Sequence replacements in a nanobody designed against phosphoglycerate mutase

Target, phosphoglycerate mutase: MAAYKLVLIRHGESAWNLENRFSGWYDADLSPAGHEEAKHSGQVLRDAGYEFDICFTSVLKRAIRTLWTVLDAIDQMWLLVVRTWRLNERHYGGLTGLNKAETAAKHGEAQDRRYADLTEDQLPSCESLKDTIARALPFWNEEIVPQIKEGKRVLIAAHGNSLRGIINHLEGLSEEAIMELNLPTGIPIVYELSRETHAVPGR

Starting nanobody, numbered sequentially along the chain: QWQLVESGGGLVQAGGSLRLSCTASGFTISIYGMGWYRQTAGNEREWVAFINFGGRIYYADSVKGRFTISRDNAKNTVYLQMNSLKPEDTAVYYCAARGLALGDESWGQGTPVTVSS

All structures and the effects of all sequence changes were inferred from computational predictions rather than measured.

Trial 1. In this binder, Ser30His did not appreciably alter predicted binding. Ser30, in CDR1, only grazed target Ser194 and Glu196, whereas the larger histidine lay against target Ser194 and Arg195. The closer contact brought no evident benefit, and the starting design remained the template, the best design so far and the basis for the next trial.

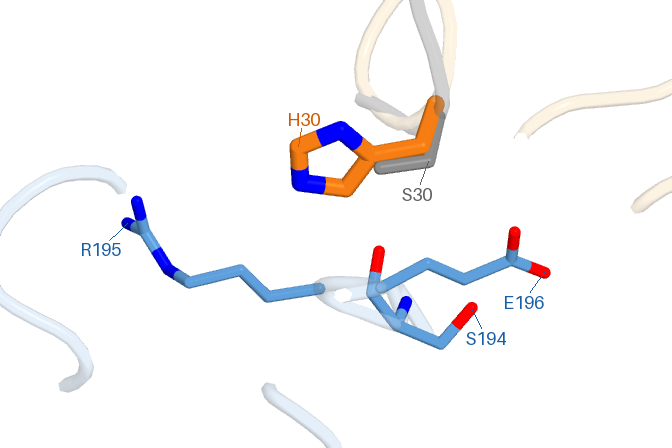
Ser30His with target Ser194, Arg195 and Glu196, showing the old side chain in gray, the new one in orange and target residues in blue. Dashes in these pictures mark polar contacts in a single prediction; the discussion ignores those that don't recur across predictions.

Trial 2. For the Leu102Tyr variant, the interface was predicted to bind better. At this CDR3 position, both residues rested against target Leu137 and His169 and hydrogen-bonded through the backbone to target Asn141. The unchanged contacts did not explain the gain, although an aromatic ring may have covered this surface more fully. Tyr102 was carried forward.

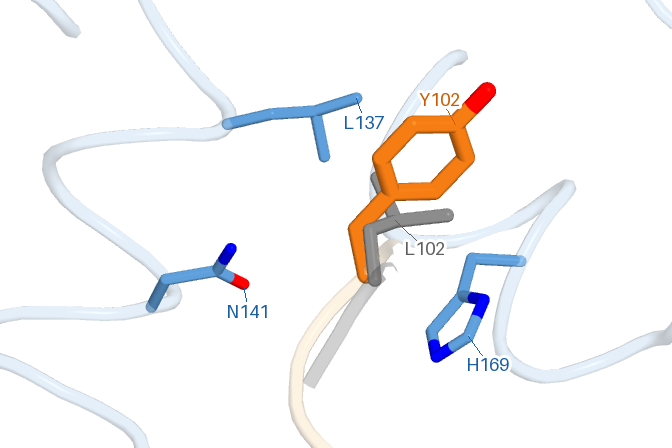
Leu102Tyr with target Leu137, Asn141 and His169.

Trial 3. As a variant of the template, Asn52Val + Tyr58Arg was a stronger predicted binder. Both original CDR2 residues had hydrogen-bonded to target Glu171. Val52 instead packed against Glu171 and target Tyr191, while Arg58 lay along the glutamate and formed a salt bridge with it. Binder Phe53 lost its backbone hydrogen bond to target Leu170. In the framework, Tyr37 gained a hydrogen bond to the backbone of target Gly172, Trp47 met target Leu173, and Glu44 approached the like-charged target Glu176. Charge pairing with nonpolar packing plausibly suited this patch, but the trial did not separate the replacements. Both entered the template.

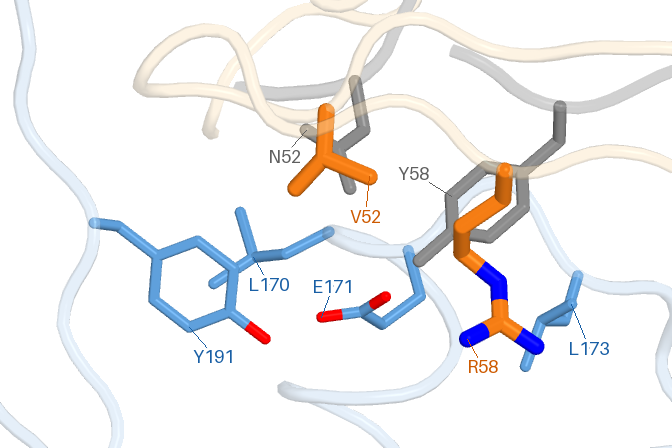
Asn52Val + Tyr58Arg with target Leu170, Glu171, Leu173 and Tyr191.

Trial 4. When Arg98Ser was made, the binder was expected to bind far worse. Arg98, in CDR3, had lain against target His169 and Gly172 and hydrogen-bonded to the target backbone at His169 and Leu173. The variant could not be placed reliably on the target, so its contacts were unknown, but serine was probably too short to supply the packing. The template was retained.

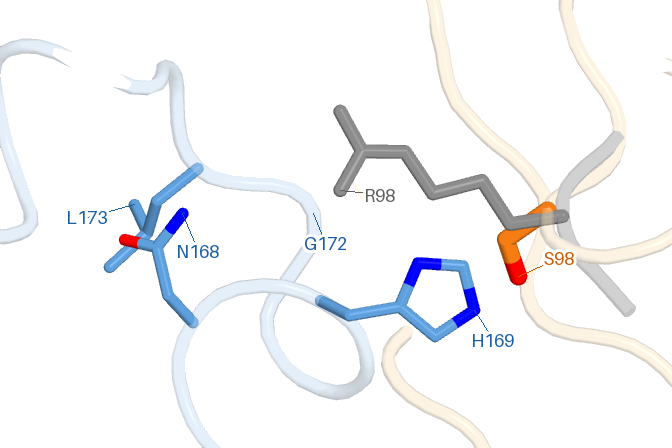
Arg98Ser, laid onto the earlier design's pose, with target Asn168, His169, Gly172 and Leu173.

Trial 5. Gly54Lys on the binder sent computed binding sharply down relative to the template. Gly54, in CDR2, had shared a backbone-to-backbone hydrogen bond with target Glu192, whereas lysine merely leaned on that residue. Binder Arg98 also lost its bond to target Leu173. Glycine permits close approaches and backbone angles that other residues disfavor, and the pairing may have depended on these. Gly54 was kept.

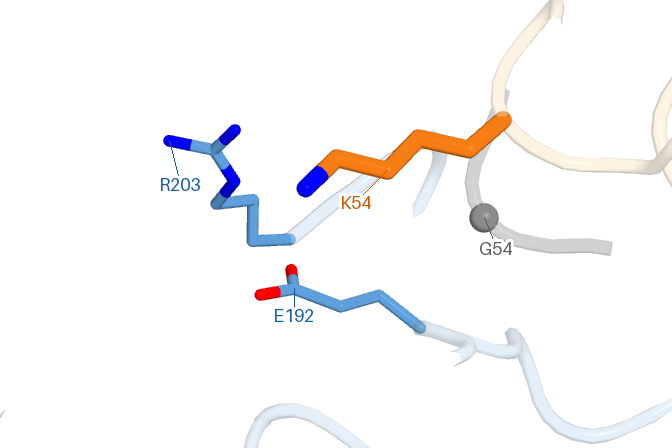
Gly54Lys with target Glu192 and Arg203.

Trial 6. Following Phe53Met + Arg56Asn, the binder was predicted to bind more weakly. In CDR2, the Phe53 ring had spanned target Leu170, Tyr191 and Leu193, of which methionine retained only Leu193. Arg56 had formed a salt bridge with target Glu171, but the shorter, neutral asparagine found no lasting partner. The bond from binder Arg98 to target Leu173 also disappeared. Reduced hydrophobic coverage, lost charge pairing or both could have been responsible, and neither replacement was adopted.

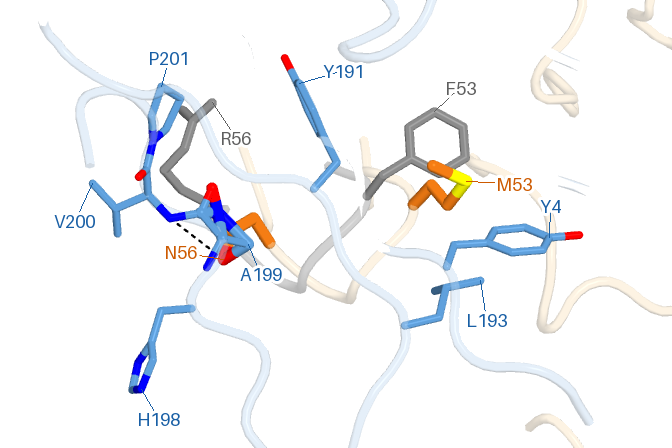
Phe53Met + Arg56Asn with nearby target residues, including Tyr4, Tyr191 and Leu193.

Trial 7. In this binder, Ala101Thr + Tyr102Leu reduced modelled binding. In CDR3, the backbone hydrogen bond from Ala101 to target His169 gave way to threonine packing against target Asn141. Leu102 kept the tyrosine's contacts with target Leu137, Asn141 and His169, while binder Trp47 and Arg98 both lost hold of target Leu173. Reversing the replacement from trial 2 probably contributed, which left the effect of threonine itself uncertain. The template was unchanged.

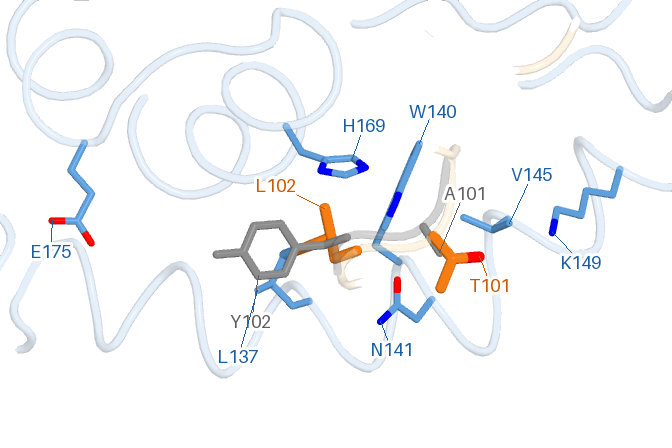
Ala101Thr + Tyr102Leu with nearby target residues, including Leu137, Asn141, Val145 and His169.

Trial 8. For the Leu100Trp variant, the interface was computed to bind better. Leu100, in CDR3, had touched target Val145 and Ile148. Tryptophan kept these contacts and also reached target Leu6, Trp140, Leu170 and Tyr191. Its backbone still hydrogen-bonded to target Trp140, though no longer to His169. The broad indole ring appeared to fill a hydrophobic pocket between the target's helices and strands that leucine had only partly occupied. Trp100 joined the template.

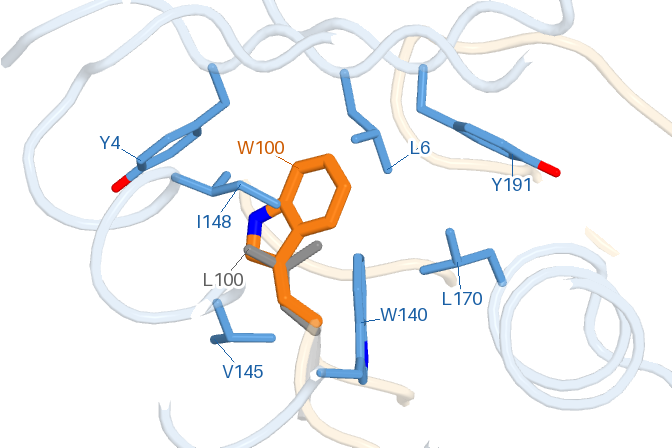
Leu100Trp with target Tyr4, Leu6, Trp140, Val145, Ile148, Leu170 and Tyr191.

Trial 9. As a variant of the template, Ser30Asn + Val52Asn was a weaker predicted binder. Binder position 30 exchanged a glancing contact with target Leu193 for packing against target Met1. Asn52 regained its hydrogen bond to target Glu171 and still touched Tyr191, but no longer packed against the glutamate. The bonds from binder Gly54 to target Glu192 and from binder Arg98 to target Leu173 were lost. Together with trial 3, this suggested that valine seated CDR2 better, although position 52 was never changed alone. Both replacements were discarded.

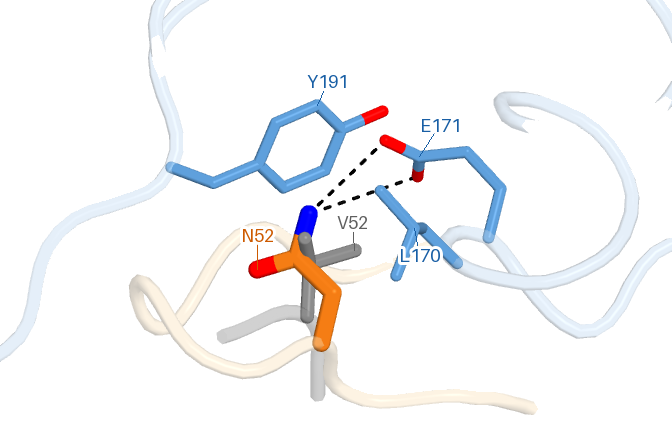
Val52Asn with target Leu170, Glu171 and Tyr191.

Trial 10. When Arg98Ile was made, the binder was expected to bind about equally well. Isoleucine lacked arginine's hydrogen bonds and its contact with target Gly172, but remained against target His169, to which the backbone of binder Trp100 gained a hydrogen bond. Set beside the serine result, obtained on an earlier template, this suggested that bulk against His169 mattered more than charge. With no clear gain, the template kept Arg98.

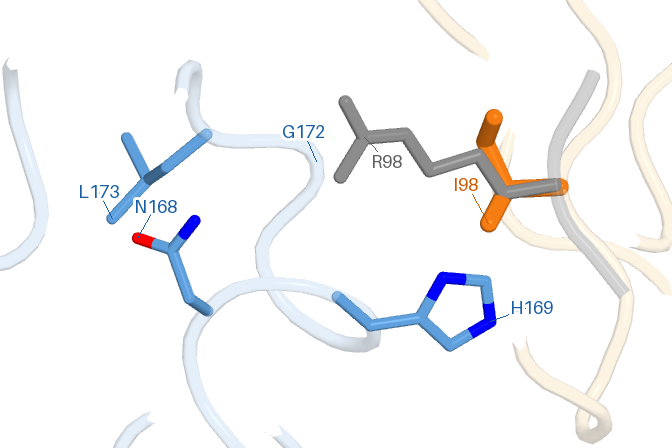
Arg98Ile with target Asn168, His169, Gly172 and Leu173.

Trial 11. Arg98Gln + Trp100Tyr on the binder took predicted binding far below that of the template. The original residues had engaged the target around His169 and filled the hydrophobic pocket, but the variant yielded no dependable arrangement for comparison. The smaller, more polar tyrosine may have fitted the pocket poorly, or glutamine may have packed less well than arginine or isoleucine. Neither was carried forward.

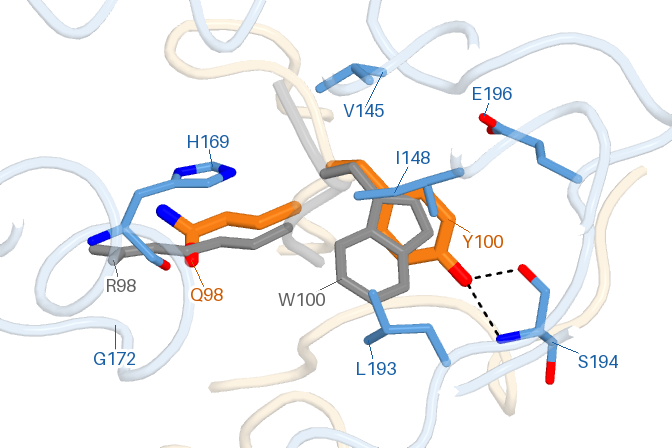
Arg98Gln + Trp100Tyr with nearby target residues, including Val145, Ile148, His169 and Gly172.

Trial 12. Following Arg58Phe, the binder was modelled as binding much more weakly. Phenylalanine still lay against target Glu171 but could not form arginine's salt bridge. Elsewhere, binder Trp100 gained a backbone bond to target His169, and binder Arg98 lost its bond to target Leu173. Packing alone seemed a poor substitute for a positive charge beside the glutamate, and Arg58 stayed.

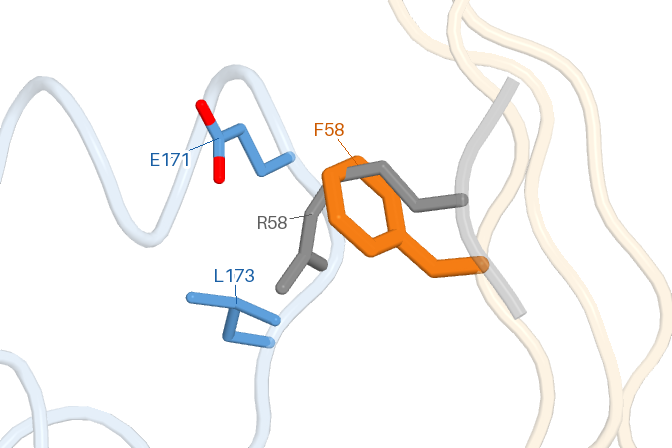
Arg58Phe with target Glu171 and Leu173.

Trial 13. In this binder, Gly54Tyr greatly reduced predicted binding. Tyrosine rested on target Glu192 and Ser194, but glycine's backbone hydrogen bond to Glu192 was absent. Lysine had behaved similarly despite its different chemistry, suggesting that a large side chain here obstructed the pairing of the backbones. The template was retained.

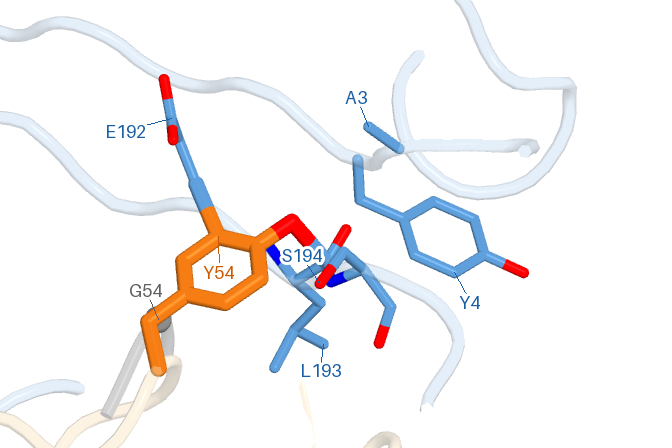
Gly54Tyr with target Ala3, Tyr4, Glu192, Leu193 and Ser194.

Trial 14. For the Gly103Gln variant, the interface was computed to bind far worse. Gly103, in CDR3, had only brushed target His169, and glutamine made no persistent contact with the target. The contacts did not account for so large an effect; glycine may have allowed the loop shape that positioned the preceding residues. Gly103 was kept.

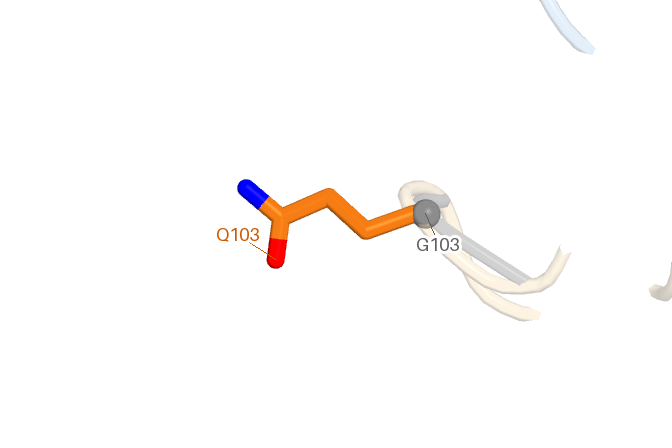
Gly103Gln, with no target residue near enough to be drawn.

Trial 15. As a variant of the template, Arg58Trp was a much weaker predicted binder. Tryptophan hydrogen-bonded to target Glu171 and touched target Leu173, but the salt bridge was gone. As with phenylalanine, binder Trp100 gained a bond to target His169 and binder Arg98 lost one to Leu173. Even an aromatic residue able to donate a hydrogen bond apparently could not stand in for the charge, and the replacement was not adopted.

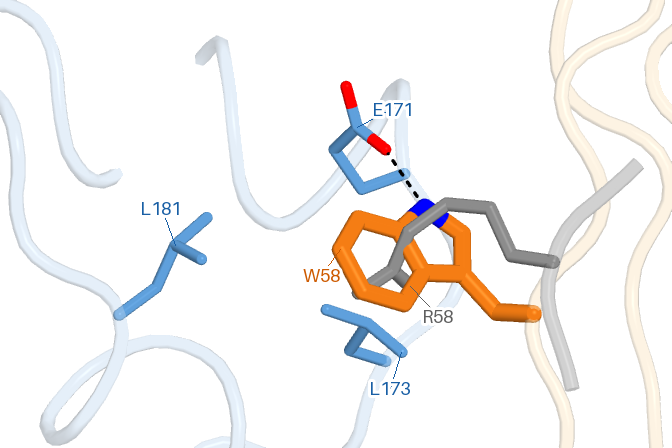
Arg58Trp with target Glu171, Leu173 and Leu181.

The best design overall was the template established in trial 8, carrying Asn52Val + Tyr58Arg + Leu100Trp + Leu102Tyr. It was predicted to bind far better than the starting nanobody, and its interface was modelled with confidence.

Final design: QWQLVESGGGLVQAGGSLRLSCTASGFTISIYGMGWYRQTAGNEREWVAFIVFGGRIRYADSVKGRFTISRDNAKNTVYLQMNSLKPEDTAVYYCAARGWAYGDESWGQGTPVTVSS

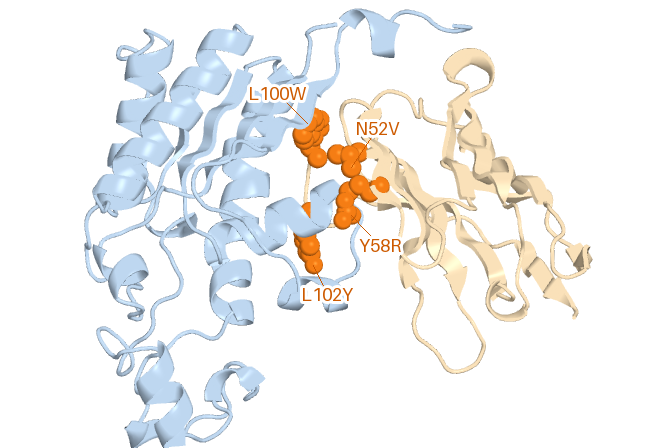
The final complex, with the target in pale blue, the binder in pale orange and the side chains that differ from the start as orange spheres.

Taken together, the predictions favored an interface carried by CDR2 and CDR3. In CDR3, they favored a large hydrophobic ring, Trp100, in the pocket lined by target Leu6, Trp140, Val145, Ile148, Leu170 and Tyr191. Tyrosine was preferred to leucine at binder position 102, where it covered target Leu137 and His169 and, in the final model, hydrogen-bonded to target Glu175. Binder position 98 appeared to need a side chain able to pack against His169, with arginine and isoleucine both serving.

In CDR2, the predictions favored positive charge beside target Glu171, most clearly from Arg58 and possibly from Arg56. They also leaned toward nonpolar Val52 and aromatic Phe53 against target Tyr191, although these, like Arg56, were tested only in paired replacements. They argued against neutral aromatic residues at binder position 58, a side chain as small as serine at 98, and bulky replacements for Gly54, which paired with the target backbone at Glu192, or for Gly103, which mattered despite scarcely touching the target.